# Minibinder design against a cupin type-1 domain-containing protein

The target is a cupin type-1 domain-containing protein from Alphaproteobacteria bacterium.

Target sequence: MKHALPLLAVLAFPLAAAAQPAAPEKLFQSGADIPRLIAQAKANQKSPTVNSVVPIVTVMPYRVLLEYRTGLTPPTLHHGEAELVHVLKGAANLATGGHLTGIQPPRPGNPTDVGTGIEGATKRHIVEGDYVMVPPSTAHQFQDVEGEFVIMSVHMPVPGK

Starting binder: DDLSEDDKKLVNYLAFVLQEFAQGYPEMPPKDVVAKFKKDLDDKQRKLLQKFLKEDPDFIEQL

Computed backbone of the complex, before any changes:
């Protein structure tokens, strides 16, 4: 009987999850709203060793993500994908290059390796306002995170791969 | 929580790996990504991750 009431918004609001498709397309995010997204990501973070991630804009297969980081997370390598990073808040040292150690066995069809360590990398200190790219198939890790470290990130597959 | 320190580290590592795994399937619904990821886990890993996801339902929605 509650669902029979003429509450125009009710049917549209609670059932949006029915098919649970991939993330919906989103073309615009006001820059004035970024502090709210940071607060949302902060509230959702479960551990310093796990990123808290909030979408900014999405046009599949591209997801532009806000990443909220407060500690060391495992190093990664994205096969056939470059990564653009823009620092929204805070600072860290980005280790780039070398090779991953402690890699889990490769997963079929997944372009990302995750290790427990990284060796032979060079470090670059990155701060609020900076832009940096990780070349395709290049190991990297955000190290020495200073307080709250917030980035925008997007993975960019190399054409034809 | 009642988890050992090693189990806490393991579940946090698995959660991070799941986040990275999901980025390789950007057009797959999040619940299907999680199901695919769990197939390669042993029983302990699967139980730890399942508990984590149950305690943080927003985590799946962010994948």
């Amino acid at each position: 009987m509650k669902h029979a009431l003429p509450l125009l918004a009710v049917l549209a609001f609670p059932l949006a999850a029915a098919a649970q498709p991939a993330a919906p397309e989103k073309l615009f995010q006001s820059g004035a709203d970024i502090p709210r997204l940071i607060a949302q990501a902060k509230a959702n973070q479960k551990s310093p060793t796990v990123n808290s991630v909030v979408p900014i804009v999405t046009v599949m297969p591209y997801r532009v993500l806000l990443e909220y980081r407060t500690g060391l997370t495992p190093p990664t390598l994205h096969h056939g994908e470059a990564e653009l990073v823009h620092v929204l808040k805070g600072a860290a040292n980005l280790a780039t290059g070398g090779h991953l150690t402690g890699i889990q066995p490769p997963r079929p069809g997944n372009p990302t390796d995750v290790g427990t360590g990284i060796e032979g990398a060079t470090k670059r200190h990155i701060v609020e306002g900076d832009y940096v790219m990780v070349p395709p198939s290049t190991a990297h890790q955000f190290q020495d995170v200073e307080g709250e470290f917030v980035i925008m990130s997007v993975h960019m597959p190399v054409p034809g791969k | 929580d009642d988890l050992s320190e090693d189990d806490k580290k393991l579940v946090n590592y698995l959660a991070f790996v799941l986040q990275e795994f999901a980025q390789g399937y950007p057009e797959m619904p999040p619940k299907d990504v999680v199901a695919k990821f769990k197939k390669d886990l042993d029983d302990k890993q699967r139980k730890l991750l399942q508990k984590f996801l149950k305690e943080d339902p927003d985590f799946i929605e962010q994948l």

All structures and binding effects here are computed, not measured, and may be mistaken.

Variant 1. With Val17→Glu + Gln23→Arg, both in the binder's first helix, predicted affinity rises sharply. Glu17 keeps valine's contact with target Val114 and adds a salt bridge to target Arg107. Arg23 gives up glutamine's hydrogen bond to target His155 but lies against His155 and Leu65, pairs with Glu67 and hydrogen-bonds to Ser153. Each new charge meets an opposite one, which probably explains the gain, though their shares cannot be separated. This becomes the running best.

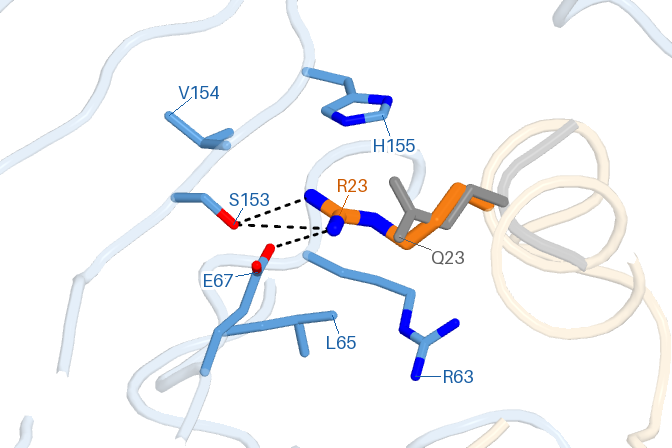
Gln23→Arg near target Leu65, Glu67, Ser153 and His155, with the old side chain gray, the new one orange and target residues blue. In every panel, a dashed line is a polar contact in that particular model; the text counts only contacts that most of the models share.

Variant 2. Tyr13→Arg + Glu17→Asp + Phe21→Trp + Pro26→Phe, in the first helix and following loop, is strongly disfavored by the calculation. No reliable binding pose emerges, so the new contacts are unknown. One possible cause is that Arg13 replaces a ring fitted against target Pro74 and Val114 with a positive charge near target Arg107, but any of the replacements could contribute.

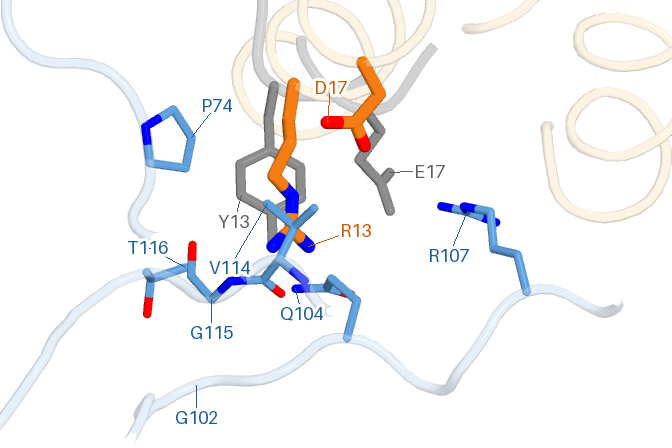
Tyr13→Arg and Glu17→Asp, laid onto the earlier design's pose, near target Pro74, Gln104, Arg107 and Val114.

Variant 3. Glu5→Asp + Val11→Gln + Tyr25→Asn + Gln45→Glu outperforms the running best in silico. Positions 5 and 11 in the first helix make no lasting target contact, and position 45 in the third only grazes target Arg107. In the loop, Asn25 keeps tyrosine's hydrogen bond to the backbone of target Gly109, while the binder's Phe21 now packs against that glycine. These small shifts do not clearly explain the gain. All four replacements are carried forward.

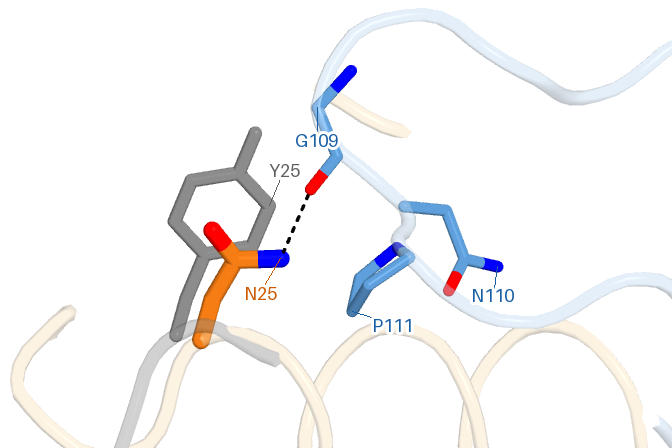
Tyr25→Asn beside target Gly109, Asn110 and Pro111.

Variant 4. Asp56→Asn, in the loop before the fourth helix, is predicted to strengthen binding. Both side chains rest against target Lys46, and the binder gains contacts elsewhere: Phe52 with that lysine, Phe16 with target Asn51, and Asp40 with target Arg107. Removing a negative charge beside a lysine is not an obvious improvement, so the benefit may come from how the binder settles. Asn56 joins the running best.

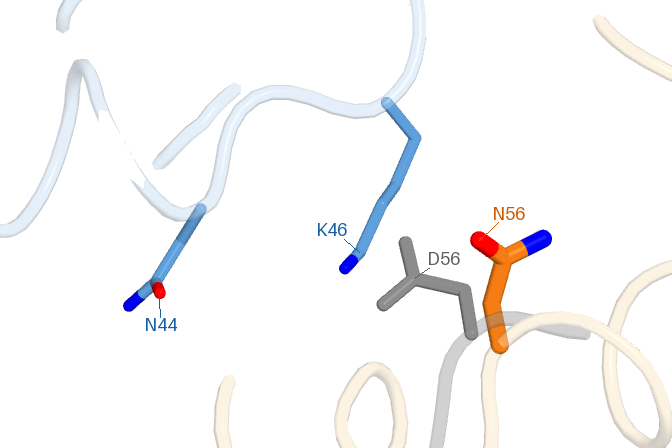
Asp56→Asn near target Asn44 and Lys46.

Variant 5. Predicted affinity falls steeply with Glu20→Gln + Ala22→Pro + Asn25→Ile + Leu63→Tyr. In the first helix, Gln20 keeps target Thr112 but loses Thr76 and Val114, and Pro22 lies against target residues 109–111. Ile25 trades the hydrogen bond to target Gly109 for contact with Pro61, and the terminal Tyr63 trades a backbone bond to target Arg63 for contact with Val53. Proline may distort the helix, which would fit neighboring Arg23 losing some of its contacts.

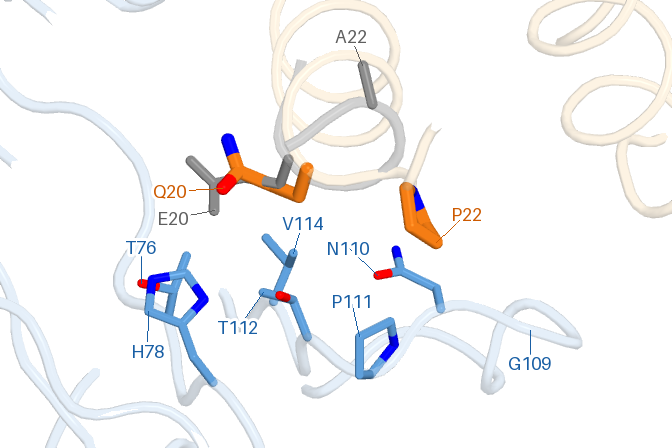
Glu20→Gln and Ala22→Pro near target Thr76, Gly109, Asn110, Pro111, Thr112 and Val114.

Variant 6. Lys31→Arg, in the second helix, leaves predicted affinity about the same. Lysine has no consistent target contact, and arginine only brushes target Ala18 and Gln20, so the position seems peripheral. The running best keeps Lys31.

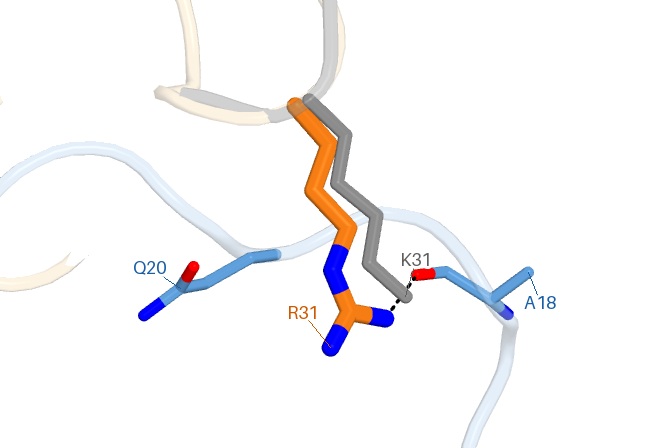
Lys31→Arg near target Ala18 and Gln20.

Variant 7. Arg23→Gln + Asn25→Ser underperforms in silico. Gln23 still touches target Leu65 but loses Glu67, Ser153 and His155, and Ser25 no longer hydrogen-bonds to target Gly109. Both shorter side chains appear to fall short of their polar partners, and glutamine also lacks the charge for a salt bridge.

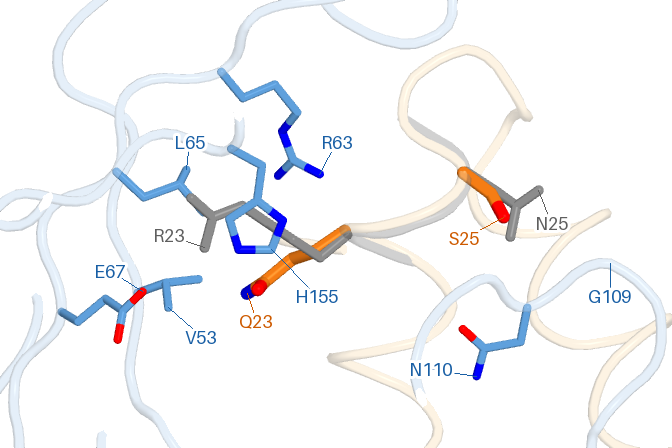
Arg23→Gln and Asn25→Ser near target Leu65, Glu67, Gly109 and His155.

Variant 8. The calculation disfavors Glu17→Ile + Lys31→Gln. Isoleucine preserves the contact with target Val114 but cannot pair with Arg107, while Gln31 scarcely reaches target Gln20. The missing salt bridge is the likelier cause, since position 31 contributes little contact either way.

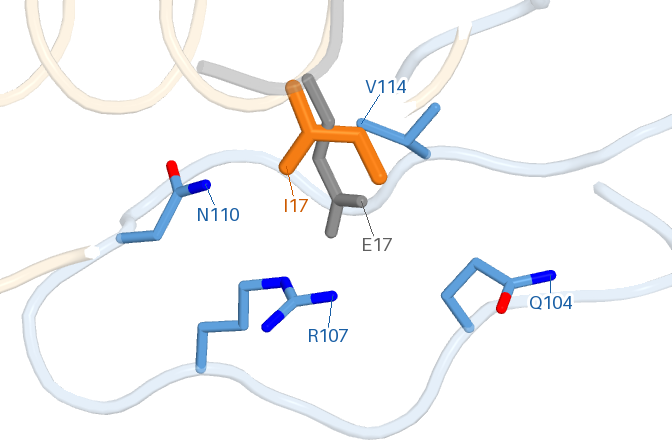
Glu17→Ile near target Arg107 and Val114.

Variant 9. Glu20→Ala + Asp58→Tyr is predicted to weaken binding. Alanine still touches target Thr112 but is too short for Thr76 and Val114. In the fourth helix, Tyr58 exchanges a salt bridge with target Lys46 for packing against Asn44. Either loss could account for the result.

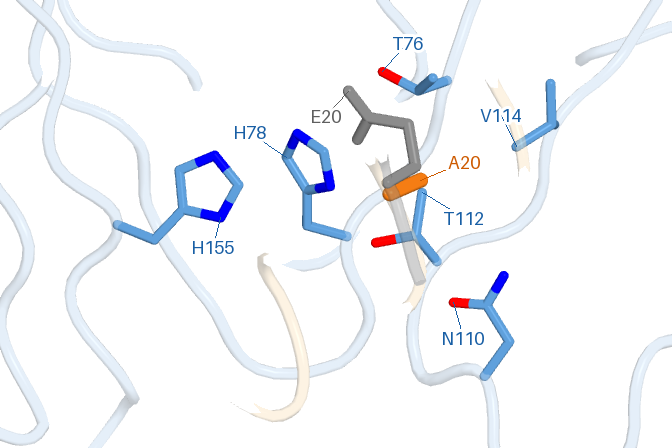
Glu20→Ala near target Thr76, Thr112 and Val114.

Variant 10. With Ala22→Arg + Asp58→Tyr, predicted affinity falls. Where the binder's alanine only skimmed target Arg63, Arg22 presses against it, and the repulsion may outweigh a new hydrogen bond to the backbone of target Ala22. Tyr58 again gives up the salt bridge to target Lys46, so the arginine cannot be blamed alone.

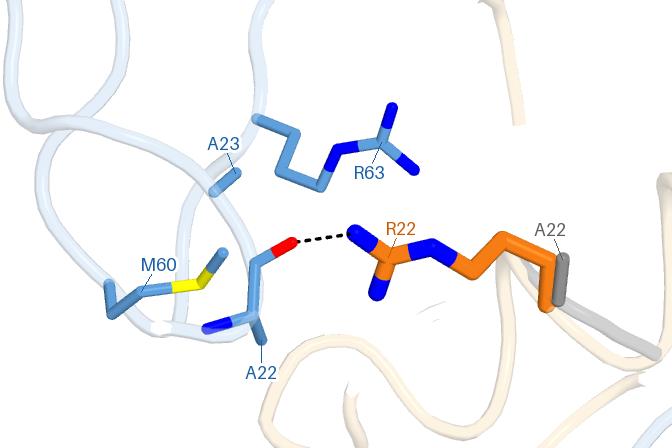
Ala22→Arg near target Ala22, Met60 and Arg63.

Variant 11. Glu17→Val + Arg23→Gln, which restores the starting residues, underperforms by a wide margin in silico. Val17 retains only target Val114, and Gln23 only target Leu65. The drop is larger than in variants 7 and 8, which each remove just one of these charges, suggesting that both salt bridges contribute.

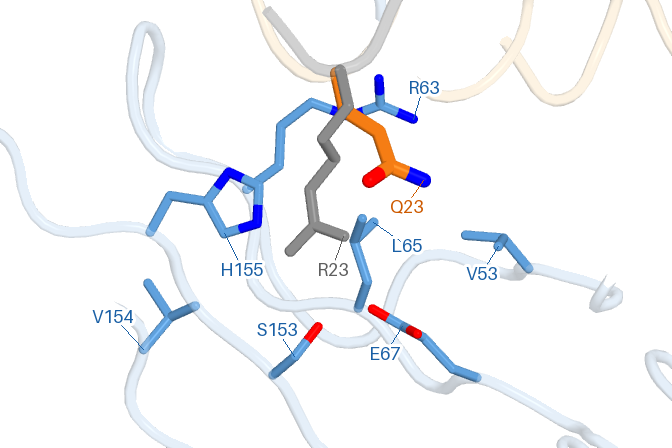
Arg23→Gln near target Leu65, Glu67, Ser153 and His155.

Variant 12. Asn12→Ile + Tyr13→Phe + Arg23→Gln + Gln62→Phe is predicted to weaken binding greatly. In the first helix, Ile12 loses hydrogen bonds to target Ser47 and Thr49. Phe13 still packs against target Pro74, Gln104 and Val114, but lacks the hydroxyl to bond with the backbone of Val114 and Gly115. Gln23 again loses target Glu67. In the fourth helix, Phe62 replaces hydrogen bonds to the backbone of target Asn44 and Val53 with nearby packing. The accumulated loss of polar contacts is a plausible cause.

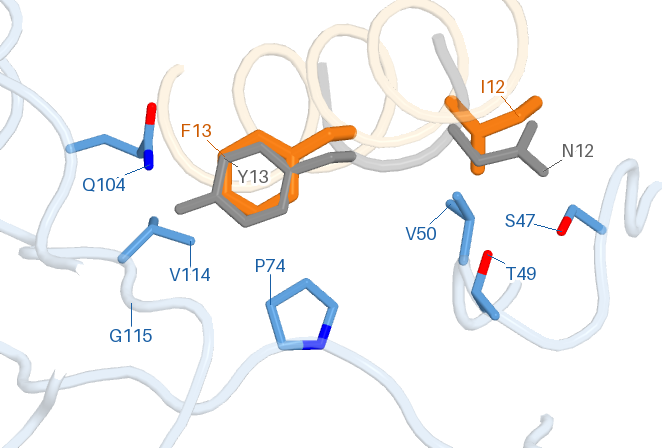
Tyr13→Phe and Asn12→Ile near target Ser47, Thr49, Pro74, Val114 and Gly115.

Variant 13. Asn12→Leu + Glu27→Met + Lys31→Gln + Asp40→Ser makes little difference to predicted affinity. Leu12 forfeits asparagine's hydrogen bonds but packs against target Ser47 and Val50, and Met27 in the loop adds target Pro61 to its contact with Met60. In the second helix, Gln31 stays clear of the target and Ser40 keeps the backbone bond to target Arg107. Asn12's bonds thus seem dispensable, unless the added packing offsets their loss. None of these replacements is kept.

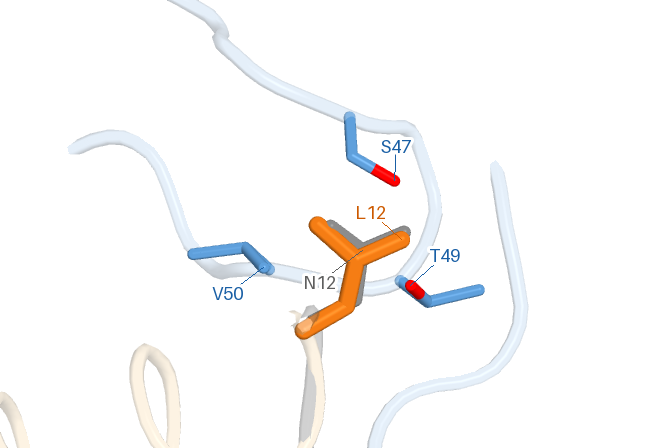
Asn12→Leu near target Ser47, Thr49 and Val50.

Variant 14. Asp40→Ser alone performs on a par with the running best in silico. Its packing shifts from target Pro108 to Arg107, and the hydrogen bond to that arginine persists. The bond uses the binder's backbone, which probably explains why the charge is expendable. Asp40 stays.

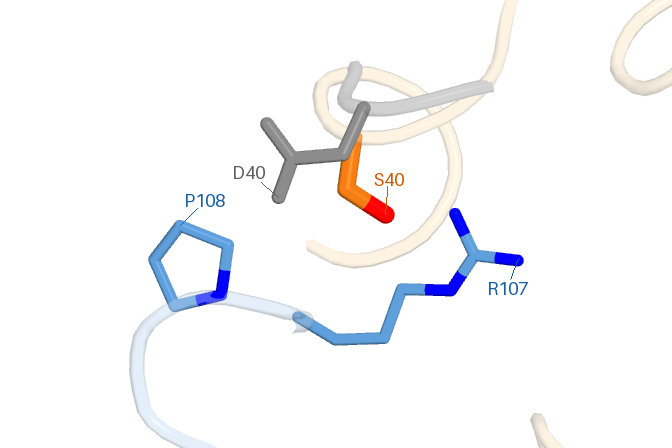
Asp40→Ser beside target Arg107 and Pro108.

Variant 15. Glu17→Asp + Asp58→Glu is disfavored by the calculation. Both salt bridges, to target Arg107 and Lys46 respectively, survive, but the binder's Tyr13 loses its hold on target Gly115 and Asp40 its bond to target Arg107. Side-chain length may therefore matter as well as charge, perhaps by shifting how the binder sits.

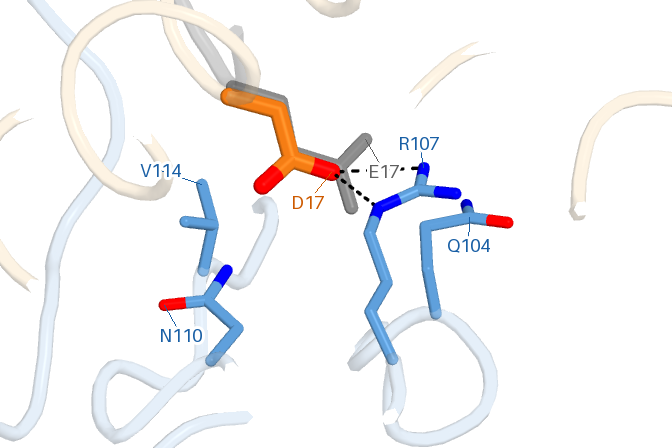
Glu17→Asp near target Gln104, Arg107 and Val114.

Variant 16. Predicted affinity falls with Tyr13→Val + Arg23→Met. Valine hardly reaches target Gln104 and gives up the rest of tyrosine's contacts. Methionine packs against target Val53 and Leu65 but cannot bond with Glu67 or Ser153. Hydrophobic character alone appears insufficient for this pair of positions.

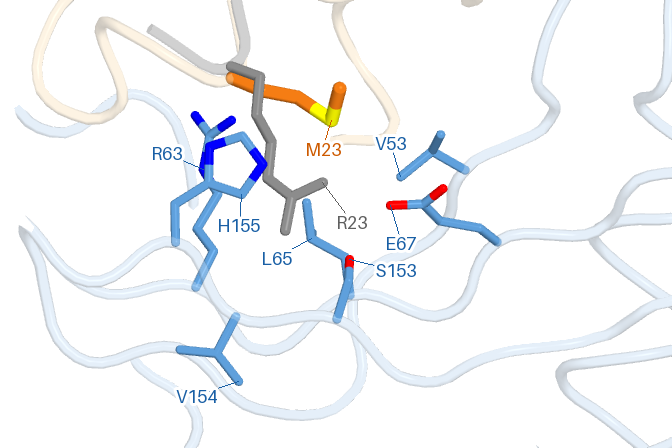
Arg23→Met near target Val53, Leu65, Glu67, Ser153 and His155.

The best design overall is variant 4, which carries Glu5→Asp + Val11→Gln + Val17→Glu + Gln23→Arg + Tyr25→Asn + Gln45→Glu + Asp56→Asn. It far outperforms the starting binder in silico, with a confidently modelled interface.

Final binder: DDLSDDDKKLQNYLAFELQEFARGNPEMPPKDVVAKFKKDLDDKERKLLQKFLKENPDFIEQL

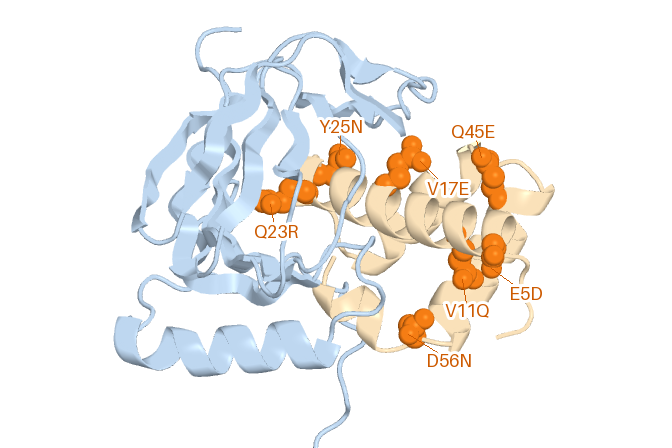
The final complex, with the target pale blue, the binder pale orange and side chains that differ from the start as orange spheres.

The predictions favor a binder whose first helix carries most of the interface, with long charged side chains facing opposite charges: Glu17 toward target Arg107, and Arg23 toward target Glu67 and Ser153. They also favor Tyr13, whose ring and hydroxyl engage the target around Pro74, Val114 and Gly115, and Glu20 reaching across target Thr76, Thr112 and Val114. Phe16 and Phe21 supply aromatic packing, though their individual worth is untested. Beyond this helix, the preferred design has Asn25 bonding to target Gly109, neutral Asn56 and acidic Asp58 beside target Lys46, and Gln62 bonding to the target backbone. Positions 31 and 40, and probably 12 and 27, tolerate some change.

The calculations argue against uncharged residues at 17 or 23, shorter side chains at 17 or 20, loss of the tyrosine at 13, proline or arginine at 22, and tyrosine at 58. These warnings all come from combined replacements, so each is an inference about the individual position.